# Changes to a nanobody against the N-terminal domain of a Vibrio DjlA-type protein

The target, a co-chaperone DjlA N-terminal domain-containing protein from Vibrio, or possibly one domain of it: MKMENNYLTEVFTTKRSKENLVHALAKLAYADNQVDKTEIQIVQEIALQVGLGQEIPSQQEVKEIKILFDNREQEISFFKEAIRLAIVDENYSDIEREFLKSLSESFGWSKEDFSKLEEEQESLHWLKHTQTIELD

The starting nanobody (VHH): EVQLVESGGGLVQPGGSLRLSCAASGFTLSDYSMSWVRQAPGKGLEWVSYISRNGYVINYADSVKGRFTISRDNSKNTLYLQMNSLRAEDTASYYCARHHFYKPEFIVWGQGTLVTVSS

This is the structural model for those sequences.
């Protein structure tokens, strides 16, 4: 799997676009009012990888942030990172999923295109973590 | 109650074909990603194939790629595995399994159906 920080700096090339990415991911991490330290740490790592340092907006600050990207490639990259973020601690809530679905609709995505991207990320996560099946 | 029931196994000669069925009850099959797994006699479980909730993603183990086809009929709430060009090493009990929404674990799995490939 390619190093994801290289790909992010190729897609998010300006300070503003990098801030948009990090702020959108932070807003997702706060979406269900359950602050998960693992998700916040990952958002901080992404902020570092794109050159913004580790400070991210607080939960109150993200309420006022409107999520916008410059083009479809940035939107795709955000959704990939957002879904990976939500899955990483095995806590992809219905609230987070609805937040991402609603956001994709506001960007003009079809439900099918969002579902396809979501299912691609879920399948990659599953296959990465096991080839051996445990039975209960 | 949630159940998965496999059927369609049996004795087949090498090079032959079988179609396995997995009938789901107590839940809507298309709400979940599904897999086929198998267990050869005296061996551990081996993942065989995966299909995502809407079918946008389908994966196969290298050992079956090009020979097996996973599919789903949502109107019948049934998952299928078409097995072609069968080999002796495909001999196993075959299970369908319902994935957790995104975790690499199974929540529900059936009792299995035996496939024996022998001349």
């Amino acid at each position: 799997m390619k190093m994801e920080n290289n790909y992010l700096t190729e897609v998010f090339t300006t300070k503003r676009s990098k801030e948009n990415l990090v702020h959108a991911l932070a807003k997702l991490a706060y979406a269900d009012n359950q602050v998960d330290k693992t998700e916040i740490q990952i958002v901080q790592e992404i902020a570092l990888q794109v050159g913004l340092g580790q400070e991210i907006p607080s939960q109150q600050e993200v309420k006022e942030i409107k999520i916008l990207f410059d083009n479809r490639e940035q939107e795709i990259s955000f959704f990939k990172e957002a879904i990976r973020l939500a899955i990483v601690d095995e806590n992809y809530s219905d609230i987070e999923r609805e937040f991402l679905k609603s956001l994709s609709e506001s960007f003009g995505w079809s439900k099918e295109d969002f579902s396809k991207l979501e299912e691609e990320q879920e399948s990659l996560h599953w296959l990465k973590h096991t080839q051996t099946i445990e039975l209960d | 109650e949630v159940q998965l029931v496999e059927s369609g196994g049996g004795l087949v000669q090498p090079g032959g074909s079988l179609r396995l069925s997995c009938a789901a009850s107590g839940f809507t099959l298309s709400d979940y990603s599904m897999s086929w797994v198998r267990q050869a006699p005296g061996k551990g479980l081996e993942w065989v194939s995966y299909i995502s909730r809407n079918g946008y993603v389908i994966n196969y183990a290298d050992s079956v790629k090009g020979r097996f086809t996973i599919s789903r009929d949502n109107s019948k709430n049934t998952l299928y595995l078409q097995m072609n060009s069968l080999r002796a090493e495909d001999t196993a009990s075959y299970y369908c399994a319902r994935h957790h929404f995104y975790k690499p674990e199974f929540i529900v799995w059936g009792q299995g159906t035996l496939v024996t490939v022998s001349s």

The site is an acidic helical stretch of the target, running from Glu118 and Glu119 past Glu122 to Trp126 and His129. A patch around Ile87 and Tyr92 and the C-terminal tail complete it. The nanobody's CDR2 sits around target Glu119, its CDR3 reaches Tyr92 and Trp126, and its framework touches Trp126, Leu127 and Leu135.

All structures and outcomes here are predictions, with no binding measurements behind them. Numbering is sequential along each chain and follows no antibody scheme. Each nanobody mutant is built on and compared with the reference, meaning the best design so far.

1. P104I and E105R alter CDR3, where Pro104 rests on target His129 and Glu105 grazes target Trp126. The mutant scores above the start and becomes the reference, carrying both changes forward. Ile104 keeps the His129 contact, Arg105 forms a salt bridge with target Glu134, and framework Trp47 picks up target Thr130. A positive charge plausibly suits the acidic tail, but the gain cannot be assigned to either change alone.

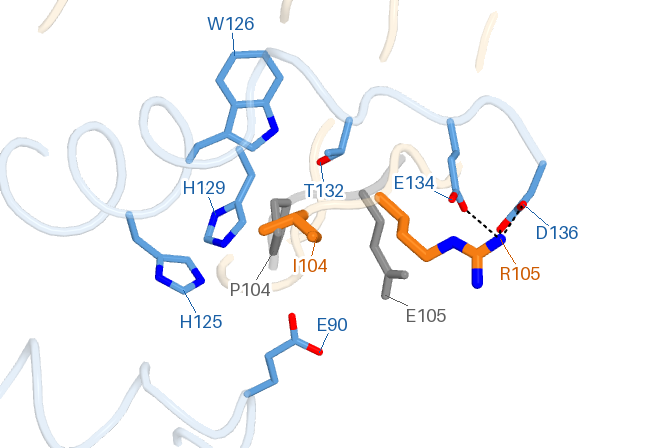
P104I and E105R are shown with target His129, Glu134 and Asp136, with old side chains in gray, new ones in orange and target residues in blue. Only one of the repeated predictions is pictured each time, with dashes for its possible hydrogen bonds; the text follows the consensus of the predictions, so the two can differ.

2. N59L changes a CDR2 residue lying against target Leu127, and R105Y replaces the arginine paired with target Glu134. Together they are computed to be unfavorable. Leu59 still meets Leu127, whereas Tyr105 only brushes target Glu90, His129 and Thr132. Binder Trp47 also loses target Thr130, and binder Tyr102 loses target Ile87, so the cost may be spread over several places.

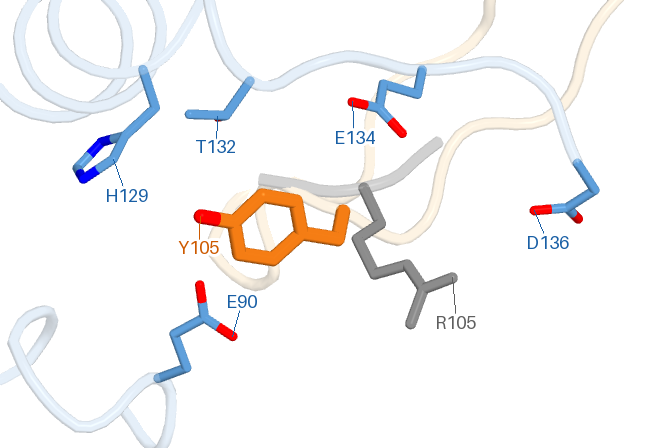
R105Y is shown among target Glu90, His129, Thr132 and Glu134.

3. R105D, on its own, reverses the charge facing target Glu134. The mutant scores about level with the reference and is not kept. Asp105 finds no lasting partner and binder Trp47 leaves target Trp126, but binder His100 and Ile107 now reach that tryptophan, and binder Ser33 hydrogen-bonds to target Glu122. Either the salt bridge is worth little or these new contacts make up for it.

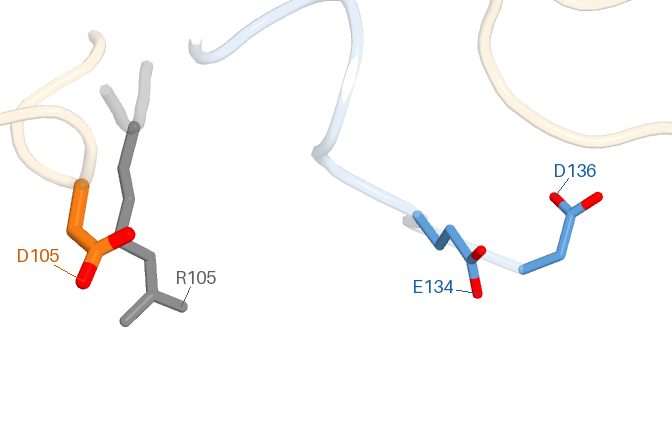
R105D is shown with target Glu134 and Asp136.

4. Y56R and N59S both fall in CDR2, where Tyr56 lies along target Glu112, Ser115, Lys116 and Glu119, and Asn59 touches target Leu127. The pair is expected to hurt. Ser59 keeps its contact and Arg56 forms a salt bridge with Glu119, but binder Arg53 loses its bridge to target Glu118 and its packing on Glu119. A second arginine may disturb the first, although the change at 59 could also contribute.

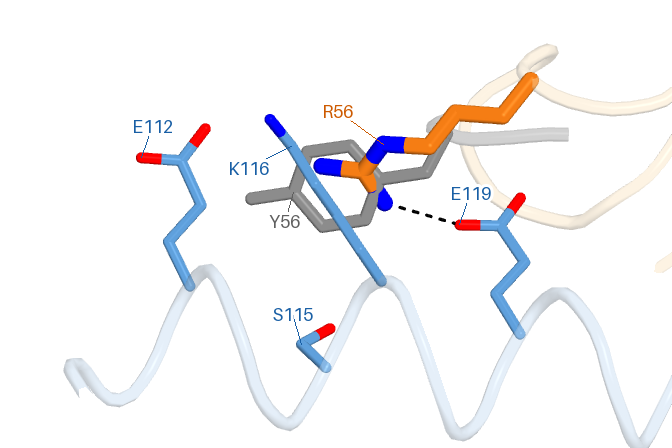
Y56R is shown beside target Glu112, Ser115, Lys116 and Glu119.

5. S52P replaces a serine hydrogen-bonded to target Glu119, while Y56Q replaces the ring lying along target Ser115 and Lys116. This mutant scores far below the reference. It cannot be placed reliably on the target, so its contacts are unknown. Proline lacks the hydroxyl and restricts the backbone, which could upset CDR2 just as it loses the ring's packing.

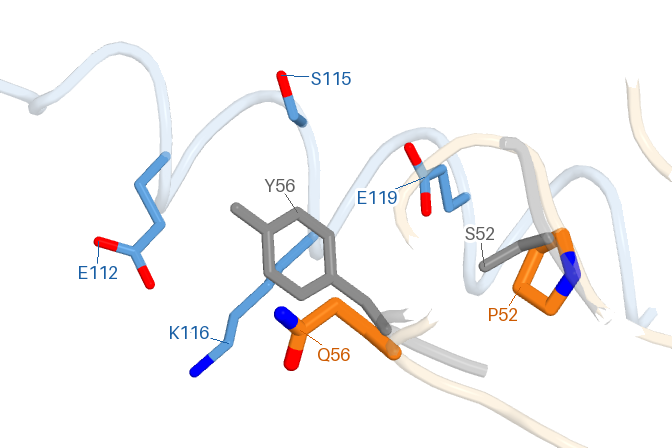
S52P and Y56Q are laid onto the reference pose near target Ser115, Lys116 and Glu119.

6. Y56R again replaces the tyrosine beside target Lys116, this time with Y102D in CDR3. Tyr102 contacts target Ile87, Glu90, Asn91 and Tyr92 and makes a backbone hydrogen bond to His125. The combination is computed to be strongly unfavorable, and no dependable binding mode emerges. Aspartate is probably a poor match for a partly hydrophobic patch bordered by glutamates, though its effect is not isolated.

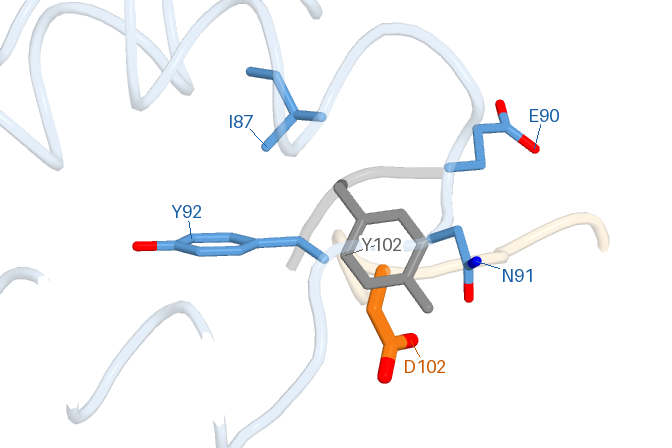
Y102D is laid onto the reference pose with target Ile87, Glu90, Asn91 and Tyr92.

7. Y56K puts lysine in place of the ring against target Lys116, and H99I replaces a CDR3 histidine resting on target Trp126. These changes are expected to hurt badly. The modelled complex is too uncertain to supply an explanation. Losing flat side chains at two separate parts of the helix is one possible cause.

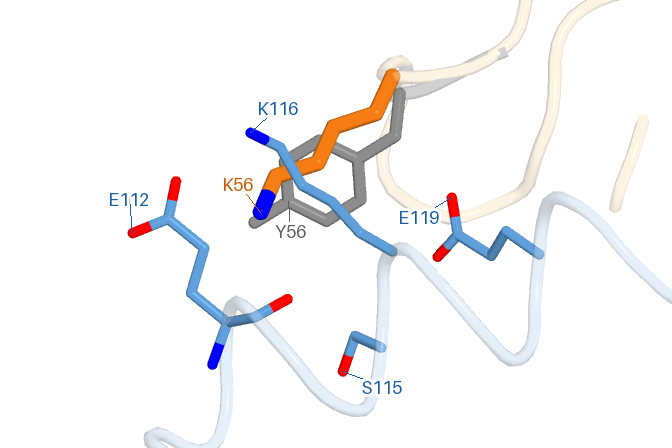
Y56K is laid onto the reference pose beside target Glu112, Ser115, Lys116 and Glu119.

8. Y50F removes the hydroxyl from a CDR2 ring touching target Ser123 and Trp126, and N54D puts a charge on a residue hydrogen-bonded to target Glu119. The result scores far below the reference. The nanobody shifts, with Phe50 against target Glu122 and Ser123 and Asp54 close to Glu119. Binder Ser52 loses its hydrogen bond, and binder Arg53 its salt bridges to target Glu118 and Glu122. Repulsion between Asp54 and Glu119 is a likely cause, but Y50F may share the blame.

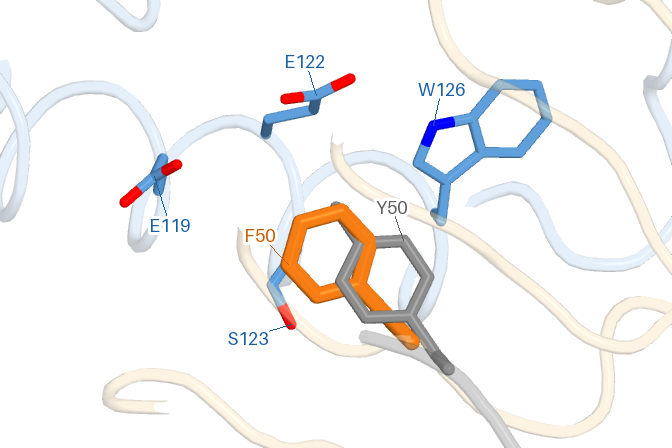
Y50F is shown with target Glu119, Glu122, Ser123 and Trp126.

9. F101Y and Y102F swap neighboring CDR3 rings. Phe101 only skims target Arg97 and Glu122, while Tyr102 lies on the patch around target Ile87 and Tyr92. The swap is computed to be roughly neutral, and the reference stands. Tyr101 hydrogen-bonds to target Arg97 and Glu118, and Phe102 settles against target Ile83, Ile87, Tyr92, Glu118 and Glu122. The added hydrogen bonds may not repay the cost of taking polar groups out of water.

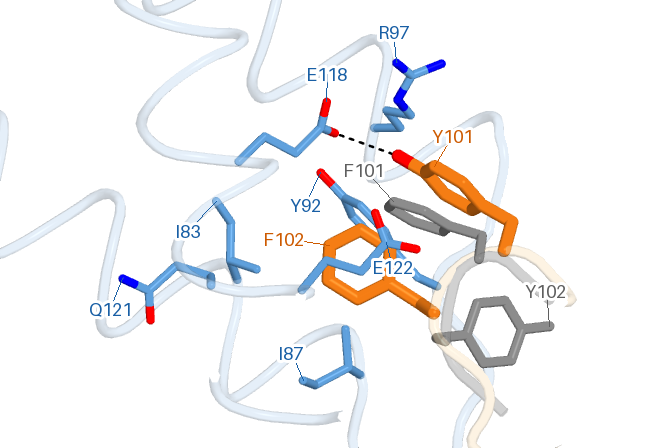
F101Y and Y102F are shown among target Ile83, Ile87, Tyr92, Arg97 and Glu118.

10. R53H replaces the CDR2 arginine that bridges target Glu118 and Glu122 and leans on Glu119. This single change is computed to be highly unfavorable. No trustworthy pose results, but histidine is shorter and mostly uncharged, so it probably cannot engage the glutamate cluster as arginine does.

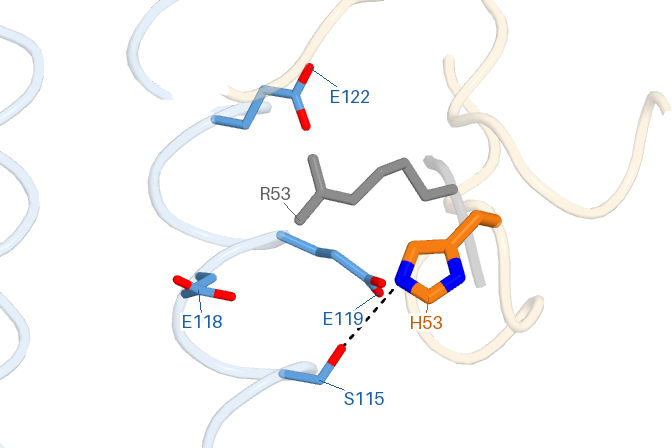
R53H is laid onto the reference pose near target Glu118, Glu119 and Glu122.

11. S52T adds a methyl group to the serine bonded to target Glu119, and F106V shrinks a CDR3 residue resting on target Trp126. Little difference is expected, and neither change is kept. Thr52 preserves the hydrogen bond, while Val106 makes no persistent contact. New contacts from the backbone of binder Tyr56 to Glu119, and from binder Ile104 to target Glu90, may offset the missing ring.

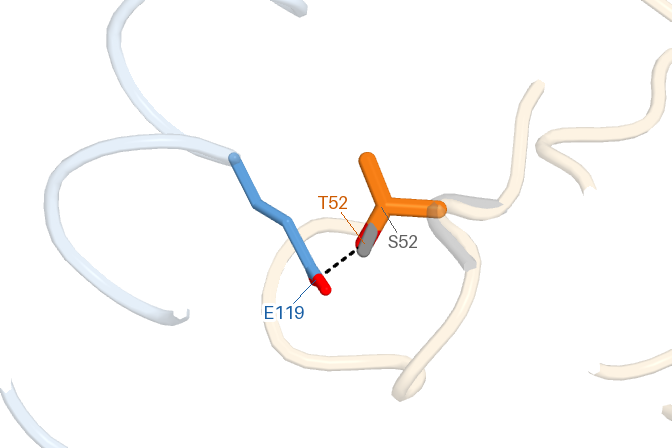
S52T is shown next to target Glu119.

12. R53Q neutralizes the arginine paired with target Glu118 and Glu122, and I104E puts an acid where isoleucine touches target His129. The mutant scores below the reference. Gln53 manages a hydrogen bond to Glu122 in place of the salt bridges, and Glu104 has no stable partner. Both changes make the nanobody more negative, which probably suits this acidic surface poorly.

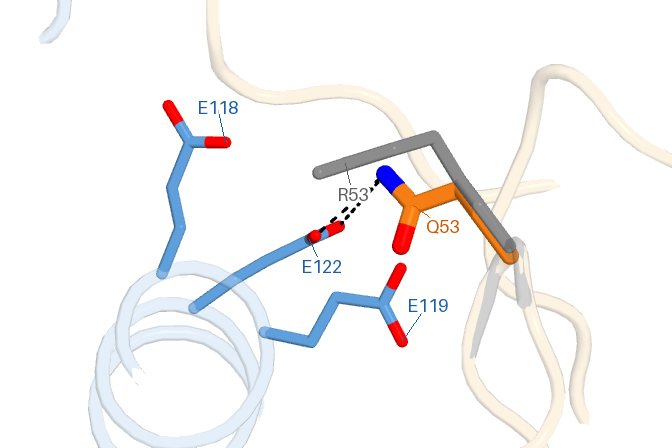
R53Q is shown with target Glu118, Glu119 and Glu122.

13. F101P removes the ring that lightly touches target Arg97 and Glu122. It scores about the same as the reference, which stays in place. Pro101 is just as loosely engaged, and binder Tyr102 gains a hydrogen bond to the backbone of target Tyr92. The ring at 101 appears to contribute little in this setting.

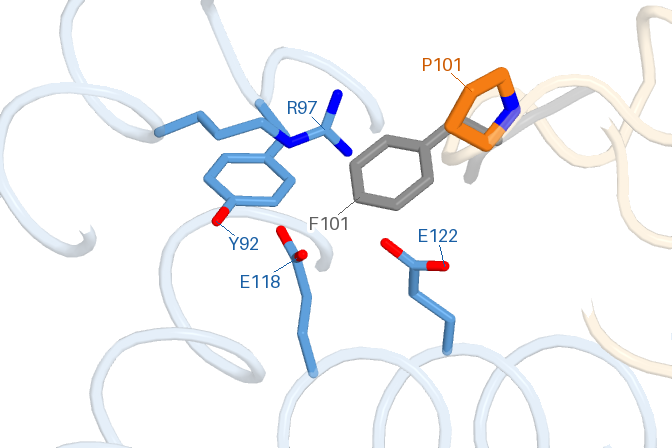
F101P is shown near target Tyr92, Arg97, Glu118 and Glu122.

14. Y102F, now alone, takes the hydroxyl off the ring lying on target Ile87, Glu90, Asn91 and Tyr92. The change is expected to help, and this mutant becomes the reference. Phe102 keeps Ile87 and Tyr92 and reaches target Ile83, Glu118, Gln121 and Glu122, with backbone hydrogen bonds to Glu122 and His125. Binder Phe106 also gains a main-chain hydrogen bond with target Asp136. Without its hydroxyl, the ring presumably fits better between the helices. Since mutant 9 differs only by F101Y, that change seems to have cancelled the benefit.

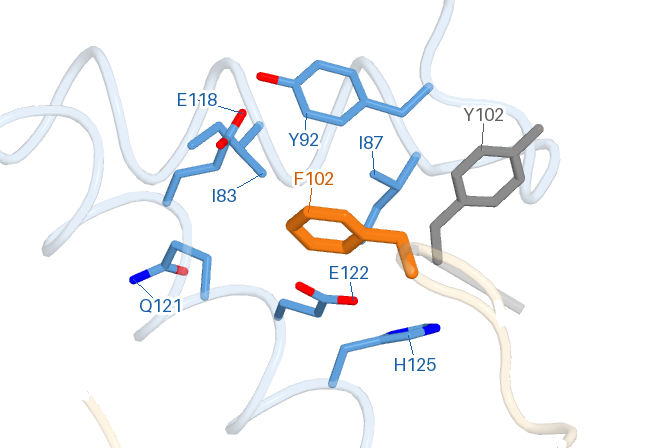
Y102F is shown among target Ile83, Ile87, Tyr92, Gln121 and Glu122.

15. N54S shortens a CDR2 residue hydrogen-bonded to target Glu119, and I104P restores the original proline where isoleucine touches target Trp126 and His129. The pair is computed to be favorable, and both changes are kept. Ser54 retains the side-chain and backbone hydrogen bonds to Glu119, and Pro104 lies against target Glu90 and His129. Binder Tyr56 trades its packing on target Ser115 and Glu119 for packing and a hydrogen bond with Glu120, and binder His100 meets target Asp136. A compact donor in CDR2 or a stiffer CDR3 could account for the gain, and this mutant does not separate them.

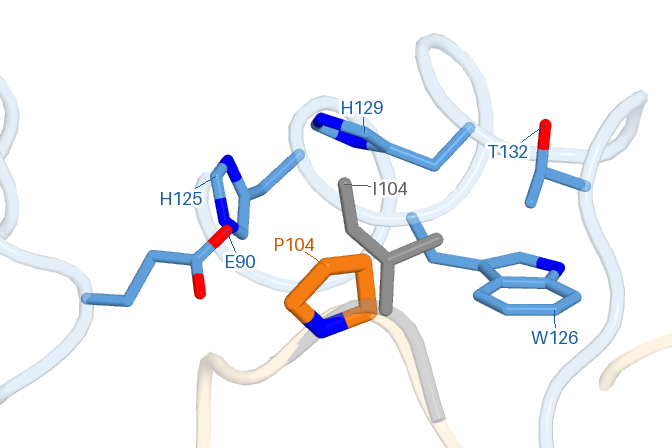
I104P is shown with target Glu90, Trp126 and His129.

Mutant 15 is the best design overall, differing from the start by N54S, Y102F and E105R. It scores far above the starting nanobody, although its interface is predicted with only moderate confidence.

Its sequence: EVQLVESGGGLVQPGGSLRLSCAASGFTLSDYSMSWVRQAPGKGLEWVSYISRSGYVINYADSVKGRFTISRDNSKNTLYLQMNSLRAEDTASYYCARHHFFKPRFIVWGQGTLVTVSS

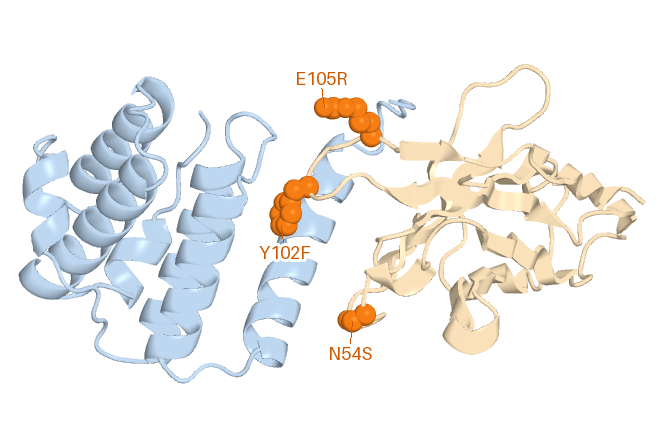
The whole final complex is shown with the target in pale blue, the binder in pale orange and the side chains that differ from the start as orange spheres.

Against this target, the predictions favor a CDR2 that complements the acidic helix. That means arginine at binder position 53 for target Glu118 and Glu122, and small, neutral hydrogen-bond donors at 52 and 54 for target Glu119. Positive charge is not a general remedy: every mutant replacing binder Tyr56, even with arginine or lysine, scores lower, though each carries a second change.

In CDR3, the clearest predicted preference is phenylalanine at 102, against target Ile83, Ile87 and Tyr92. Binder Trp47, Tyr50, His99 and Phe106 surround target Trp126 with rings, although their individual worth is untested. Binder Arg105 ends up paired with target Glu90 and Asp136, yet aspartate is tolerated there in an earlier reference, as are proline at 101 and, alongside S52T, valine at 106. The predictions argue most directly against losing Arg53 and, on the evidence of paired changes, against proline at 52 and acidic side chains at 54, 102 or 104.